# Side-chain chemistry at a minibinder interface with a colicin immunity protein

This site on a colicin immunity protein from Pseudomonadota poses a problem of mixed chemistry. Nonpolar side chains, exposed loop backbone and charges of both signs lie close together, and a binder that covers them must compensate for the water it displaces from the polar groups. The binder here is a 92-residue minibinder that meets the site with its first and third helices.

Target sequence: MKNLDKNFLTETLQLVLDAIELHKNKMPAPLSIDVLNLVRKELEEMIKVMDPQIYTPSYPRFIIDWPDDTGLIEKLVDVDYYYKKIKNTK

Starting binder sequence: MSPAEMEQIERNKREARQLRRYARRLLGDLVPPEELEEINRILDPLFERAAELAESPDEEDDREFNRIINTLWDLVERYEKIYRERERAANQ

Folding the sequences together gives this model.
Amino acid sequence: MKNLDKNFLTETLQLVLDAIELHKNKMPAPLSIDVLNLVRKELEEMIKVMDPQIYTPSYPRFIIDWPDDTGLIEKLVDVDYYYKKIKNTK
Amino acid sequence: MSPAEMEQIERNKREARQLRRYARRLLGDLVPPEELEEINRILDPLFERAAELAESPDEEDDREFNRIINTLWDLVERYEKIYRERERAANQ
């Protein structure tokens, strides 16, 4: 489960990076470039830490009011949810 | 109603709906059932008022909508912090 969760995060990070690249090429992309950069930074920290007790993302507040033509927003909401369920037995 | 006003209404309805879904899912996992019932007595009136305001194109109603949405986010984030800390303390 832990490796699957990290792979899920890294796959999602790649989708965010792809959307940023679309913006750089002036192509249609989900979310704004500013929101995408926030989400990228939070996903990178989540991947690094893998512990919601140490780092808790805040990005859902900035994405849930956007239209979700591509499904990226639903995936980001799911990533936040599954990350926040990680249980570490320190 | 103008296209801009229709867009505002759709955005506000989407935000209120998605925040309520998000809060139920998040707090349902973190909060014991008895305490969740008390939290929902606080949140539910705010969600209901936001849903009412989301139907209005009026600028004053939109400002109040946004104030309530911000209050809801602040409360949800506060409850999340409280219950994560309780879980952490219980596991030491």

All structures and effects on binding come from computational prediction, and none is measured. Each variant is built from and compared with the incumbent, the best design so far. Target residues are identified as such, and all others belong to the binder.

## The middle of helix 3

The first variant combines W73D and R84W. In the starting design, W73 rests against target P60, R61 and I64, while R84 touches target K84 and hydrogen-bonds to its backbone. Per the model, binding moves sharply downward. No reliable pose emerges. Replacing a large aromatic ring with a small acid is a plausible cause, although the two edits cannot be separated.

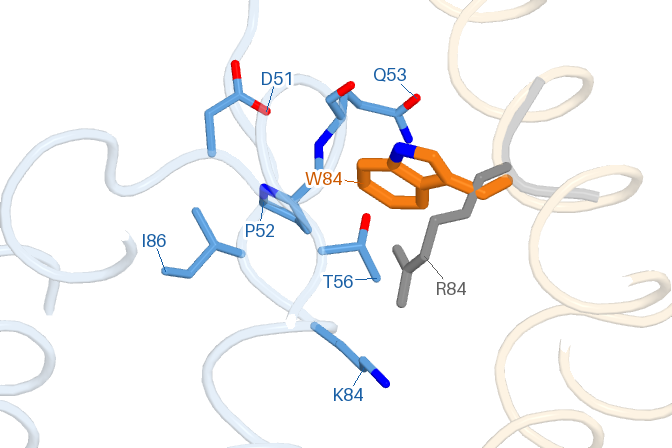
R84W is overlaid on the earlier design's pose near target Q53, T56 and K84, with the old side chain gray, the new one orange and target residues blue. Throughout, dashed lines are the polar contacts of just the one model drawn; some don't hold up in repeat predictions, and the text doesn't count them.

W73R and D74Q together alter the same tryptophan and its neighbour, which forms a salt bridge with target R61. The pair is expected to weaken binding greatly. The binder cannot be placed with confidence, perhaps because target R61 would face a like charge while losing both an aromatic surface and an acidic partner.

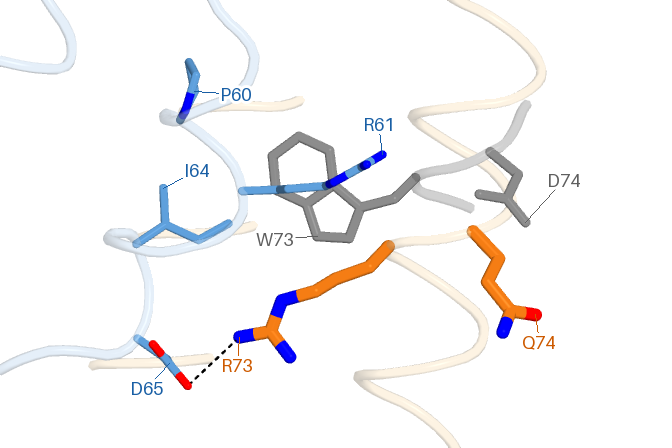
W73R and D74Q are shown with target P60, R61, I64 and D65.

W73K is paired with Y22F in helix 1, where the tyrosine touches target P60 and hydrogen-bonds to target D80 and K84. Predicted binding trails that of the incumbent by a wide margin. Again the pose is unresolved. The loss of W73, common to these three variants, is the likeliest explanation, and the starting design remains the incumbent.

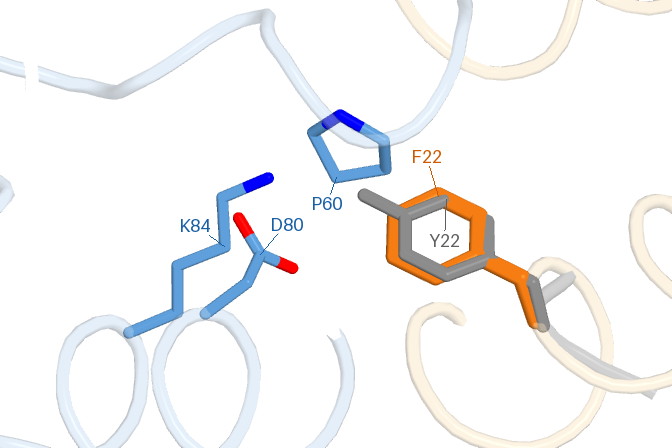
Y22F is overlaid on the earlier pose beside target P60, D80 and K84.

## Helix 1 and the neighbouring charges

Q18R replaces a helix 1 glutamine that lies against target I64. The edit is predicted to make the binder bind better. Arginine keeps that contact and adds hydrogen bonds to the backbone of target I64 and W66, probably because its long side chain carries several donors within reach of the loop's carbonyls. Q18R is carried forward.

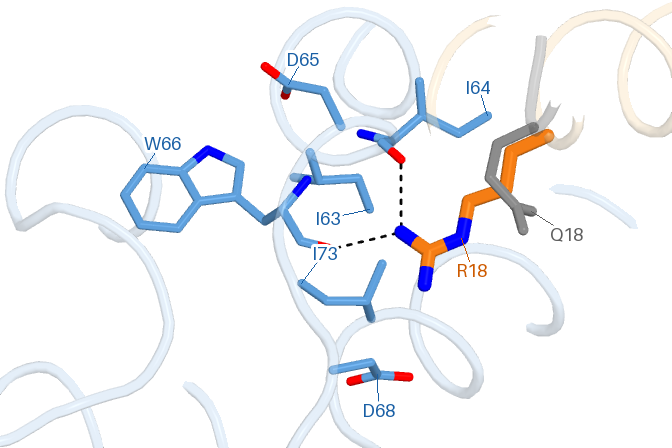
Q18R is shown with target I64, D65, W66 and nearby residues.

Y22R changes a tyrosine that now contacts target P60 and I64 and hydrogen-bonds to target K84. Modelled binding falls far below the incumbent's. There is no dependable pose to inspect, but a flexible cation presumably substitutes poorly for a ring between nonpolar residues and a lysine.

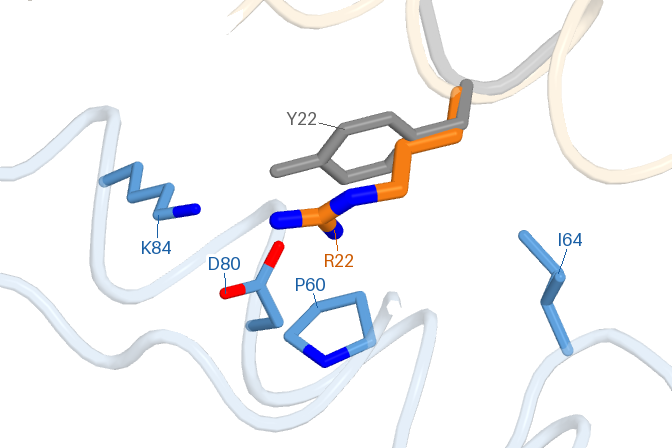
Y22R is overlaid on the earlier pose among target P60, I64, D80 and K84.

Further along helix 1, D29Y replaces an aspartate that hydrogen-bonds to target Y81. The edit is expected to weaken binding severely. The tyrosine instead touches target K85 and K87 and bonds to the backbone of the former. Elsewhere, R21 gains a salt bridge with target E74, and N70 loses its hydrogen bond to target R61. These distant changes suggest that the bulky ring shifts the whole binder.

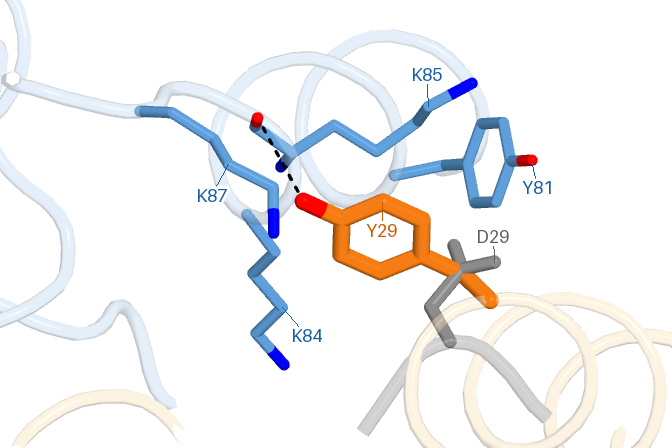
D29Y is shown with target Y81, K84, K85 and K87.

E80K reverses the charge of a helix 3 glutamate that lies against target K84 in a salt bridge. Computed binding lags far behind the incumbent's. Two lysines now sit close together, and both D74 and E77 lose their salt bridges with target R61, while R18 and R21 pair with target E74. Local repulsion appears to disturb the wider interface.

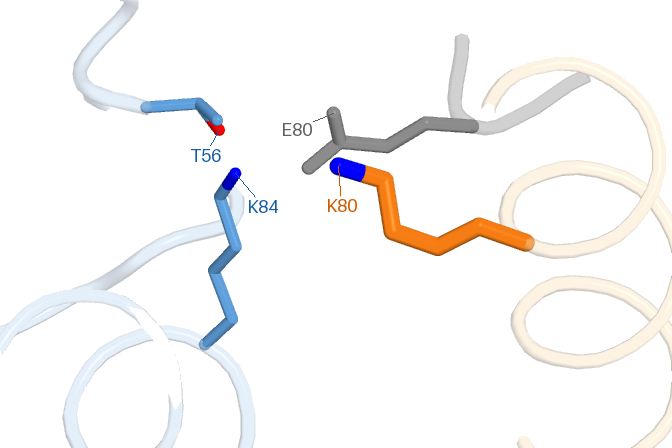
E80K is shown with target T56 and K84.

Y22D and R25L change the tyrosine over target P60 and I64 and an arginine that pairs with target D78 and leans on target Y81. The prediction is for much worse binding. No credible pose results. Loss of the ring, loss of the salt bridge or both could be responsible.

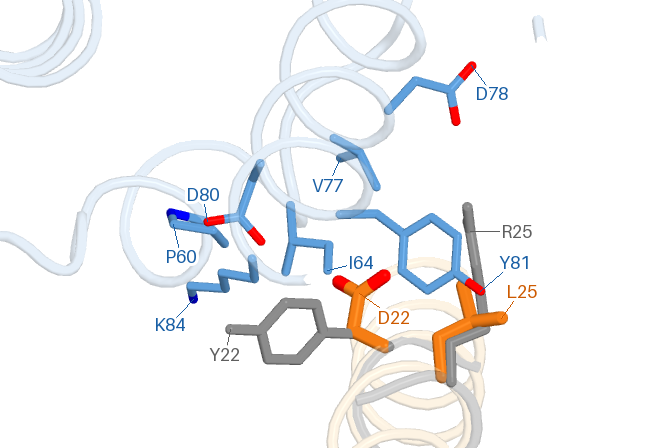
Y22D and R25L are overlaid on the earlier pose near target P60, I64, D78 and Y81.

R25S alters that arginine alongside E87D, at a helix 3 glutamate that hydrogen-bonds to target Q53 and pairs with target K87. Per the model, binding moves downward. Serine still touches target Y81 and aspartate still pairs with target K87, but the links to target D78 and Q53 are gone. Either shortened side chain may account for the decline.

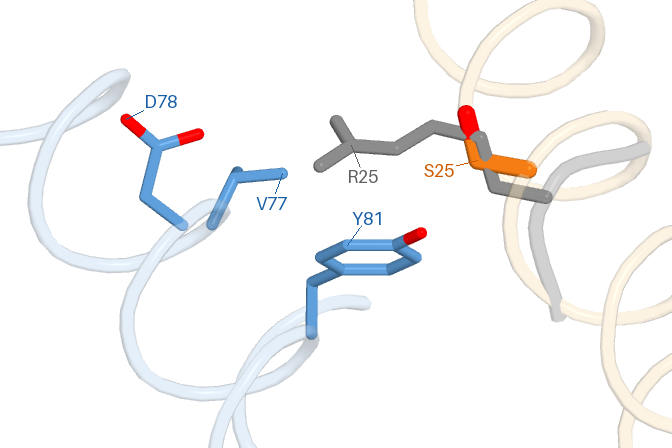
R25S is shown with target V77, D78 and Y81.

E15H and L26N both lie in helix 1. E15 contacts target I64 and D65, placing acid beside acid, whereas L26 only grazes target K84. The edits are expected to improve binding. Histidine preserves the contacts without the like charge, and asparagine hydrogen-bonds to target K84. N70 also gains a backbone hydrogen bond with target R61, and R88 settles against target Q53. Relief of repulsion and the added polar bonding may both contribute, and the two edits enter the incumbent together.

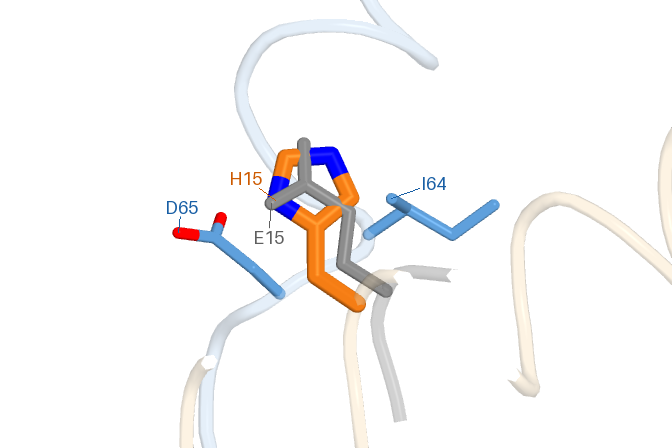
E15H is shown with target I64 and D65.

## Polar contacts around the aromatic residues

Near the end of helix 3, R88L replaces an arginine that touches and hydrogen-bonds to target Q53. Predicted binding resembles the incumbent's. Leucine retains the contact without the hydrogen bond, which therefore seems to add little. The edit is not kept.

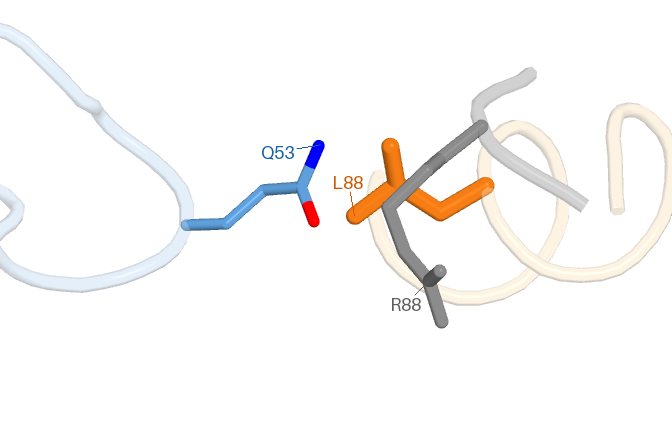
R88L is shown with target Q53.

The same R88L edit is combined with Y22F, at the tyrosine that hydrogen-bonds to target K84. The variant is predicted to bind no differently and is set aside. Leucine again touches target Q53, and phenylalanine still covers target P60 and I64. The ring thus appears to matter more than its hydroxyl, which supports attributing the earlier Y22F and W73K result to the loss of tryptophan.

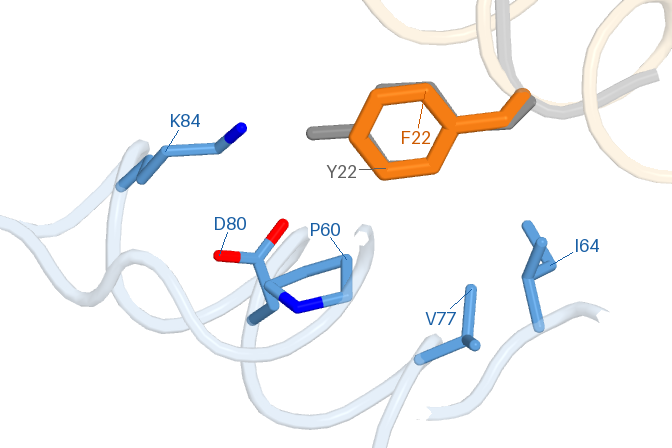
Y22F is shown with target P60, I64, V77, D80 and K84.

R18Q and N70D change the arginine bonded to the target's loop backbone and a helix 3 asparagine bonded to target R61. Modelled binding moves neither up nor down, so the incumbent stands. Glutamine touches target I64 without the backbone bonds, and Y22 loses contact with that residue, while aspartate forms a salt bridge with target R61. A gain at position 70 may offset a loss at 18, although N70D is not tested alone.

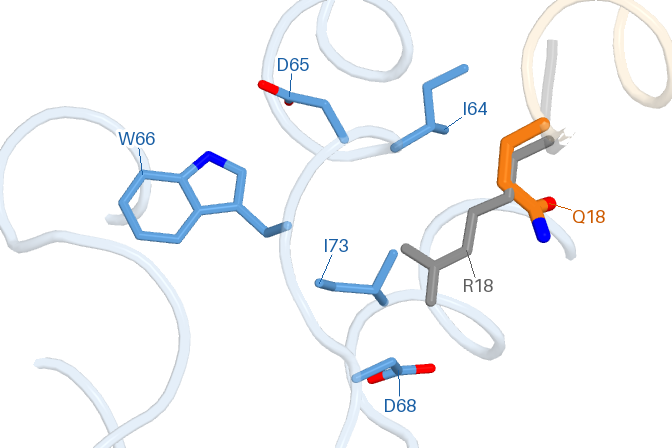
R18Q is shown with target I64, D65 and W66.

N70V changes that same asparagine, together with N91P at a position that only brushes target K87. The edits are expected to leave binding as it is, and neither is retained. Valine scarcely reaches target R61 and proline has no stable contact, suggesting that the hydrogen bonds of N70 are dispensable.

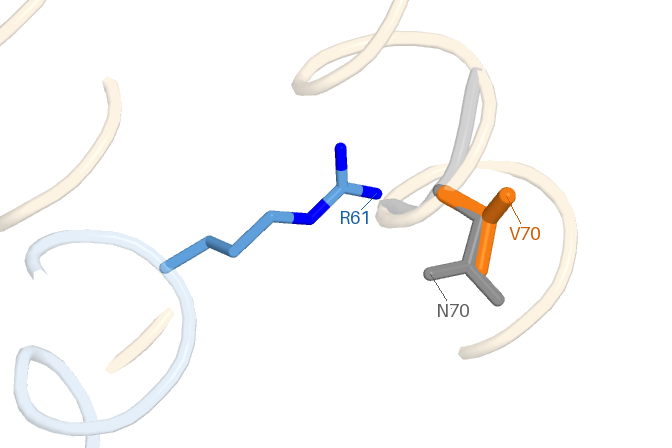
N70V is shown with target R61.

E80Q neutralizes the glutamate paired with target K84. Computed binding is similar to that of the incumbent, which keeps E80. Glutamine offers a hydrogen bond in place of the salt bridge. The predicted penalty for E80K therefore probably reflects the added positive charge more than the missing acid.

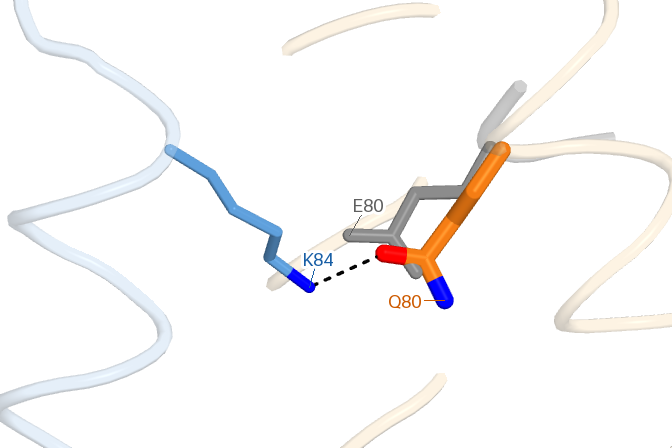
E80Q is shown with target K84.

In helix 1, R11K exchanges an arginine that rests on target D65 in a salt bridge. The edit makes no appreciable difference to predicted binding and is not adopted. Lysine reproduces both interactions, so either cation seems to serve.

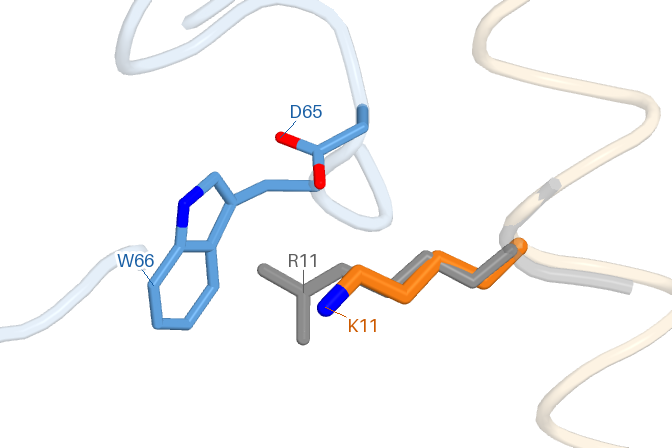
R11K is shown with target D65 and W66.

## The target loop and the face of helix 3

R18I and R84L replace two arginines, the first bonded to the backbone of target I64 and W66, the second now near the like charge of target K84. Per the model, binding declines. Isoleucine touches target I64, but its side chain cannot donate hydrogen bonds, and L84 makes a backbone hydrogen bond with target Q53. Y22 also loses contact with target I64, and N26 its bond to target K84. The lost loop bonds are a plausible cause, although R84L may contribute.

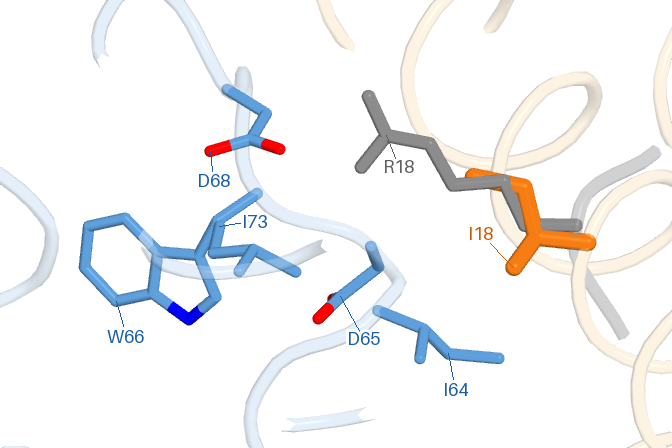
R18I is shown with target I64, D65, W66 and D68.

R84S changes only the arginine beside target K84. Binding is expected to stay about the same, and the edit is not kept. Serine makes no persistent contact with the target. R84 thus seems unnecessary, which points toward R18I in the preceding variant without proving it responsible.

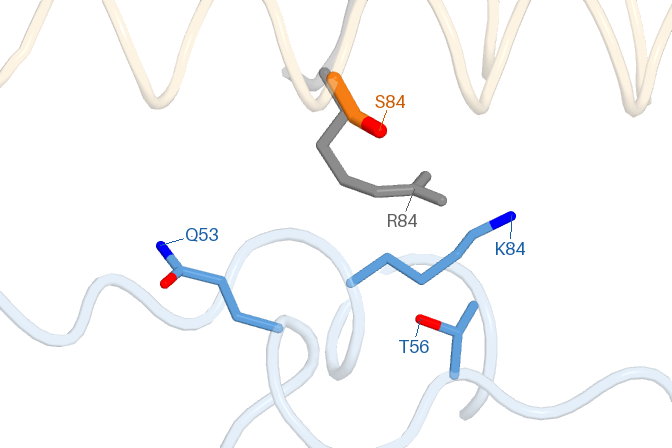
R84S is shown with target Q53, T56 and K84.

W73V and D74Q alter the tryptophan over target P60, R61 and I64 and the aspartate paired with target R61. Predicted binding falls far short of the incumbent's. No trustworthy pose is obtained. A small nonpolar side chain probably cannot replace the broad indole ring, although the lost salt bridge may share the blame.

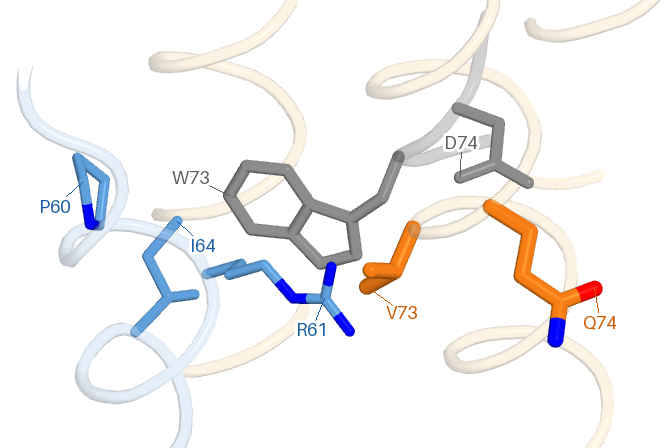
W73V and D74Q are shown with target P60, R61 and I64.

## What the target asks of a binder

The best design of the series carries E15H, Q18R and L26N. Its interface is modelled with confidence, and it is predicted to bind far better than the starting design.

Final binder sequence: MSPAEMEQIERNKRHARRLRRYARRNLGDLVPPEELEEINRILDPLFERAAELAESPDEEDDREFNRIINTLWDLVERYEKIYRERERAANQ

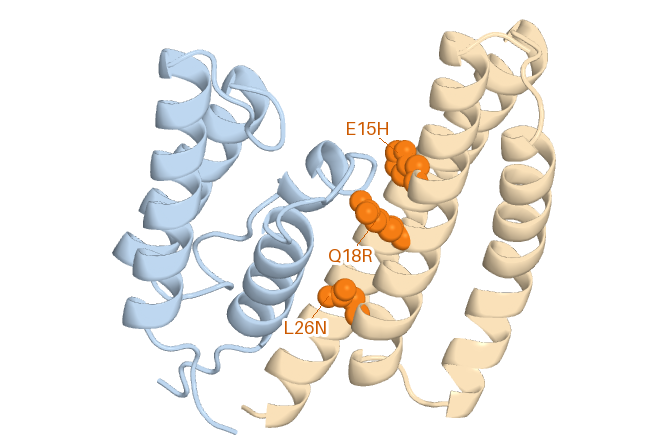
The final complex is shown with the target pale blue, the binder pale orange and the side chains that differ from the start as orange spheres.

The predictions favor two aromatic side chains over target P60 and I64: tyrosine or phenylalanine at position 22, and tryptophan at 73, although the latter is only ever replaced alongside another edit. Along the target loop, they favor arginine at 18 to bond with the backbone and accept either arginine or lysine at 11. Histidine at 15 and asparagine at 26 are favored as a pair.

Around this centre, the preferred designs match the target's charges, with R25 facing target D78 and with D74 and E77 facing target R61, although no variant isolates these salt bridges. Position 80 accepts glutamate or glutamine opposite target K84, and positions 70, 84, 88 and 91 show some tolerance of change. The predictions argue against charged or small replacements for the aromatic residues, a bulky ring in place of D29, and a positive charge at 80.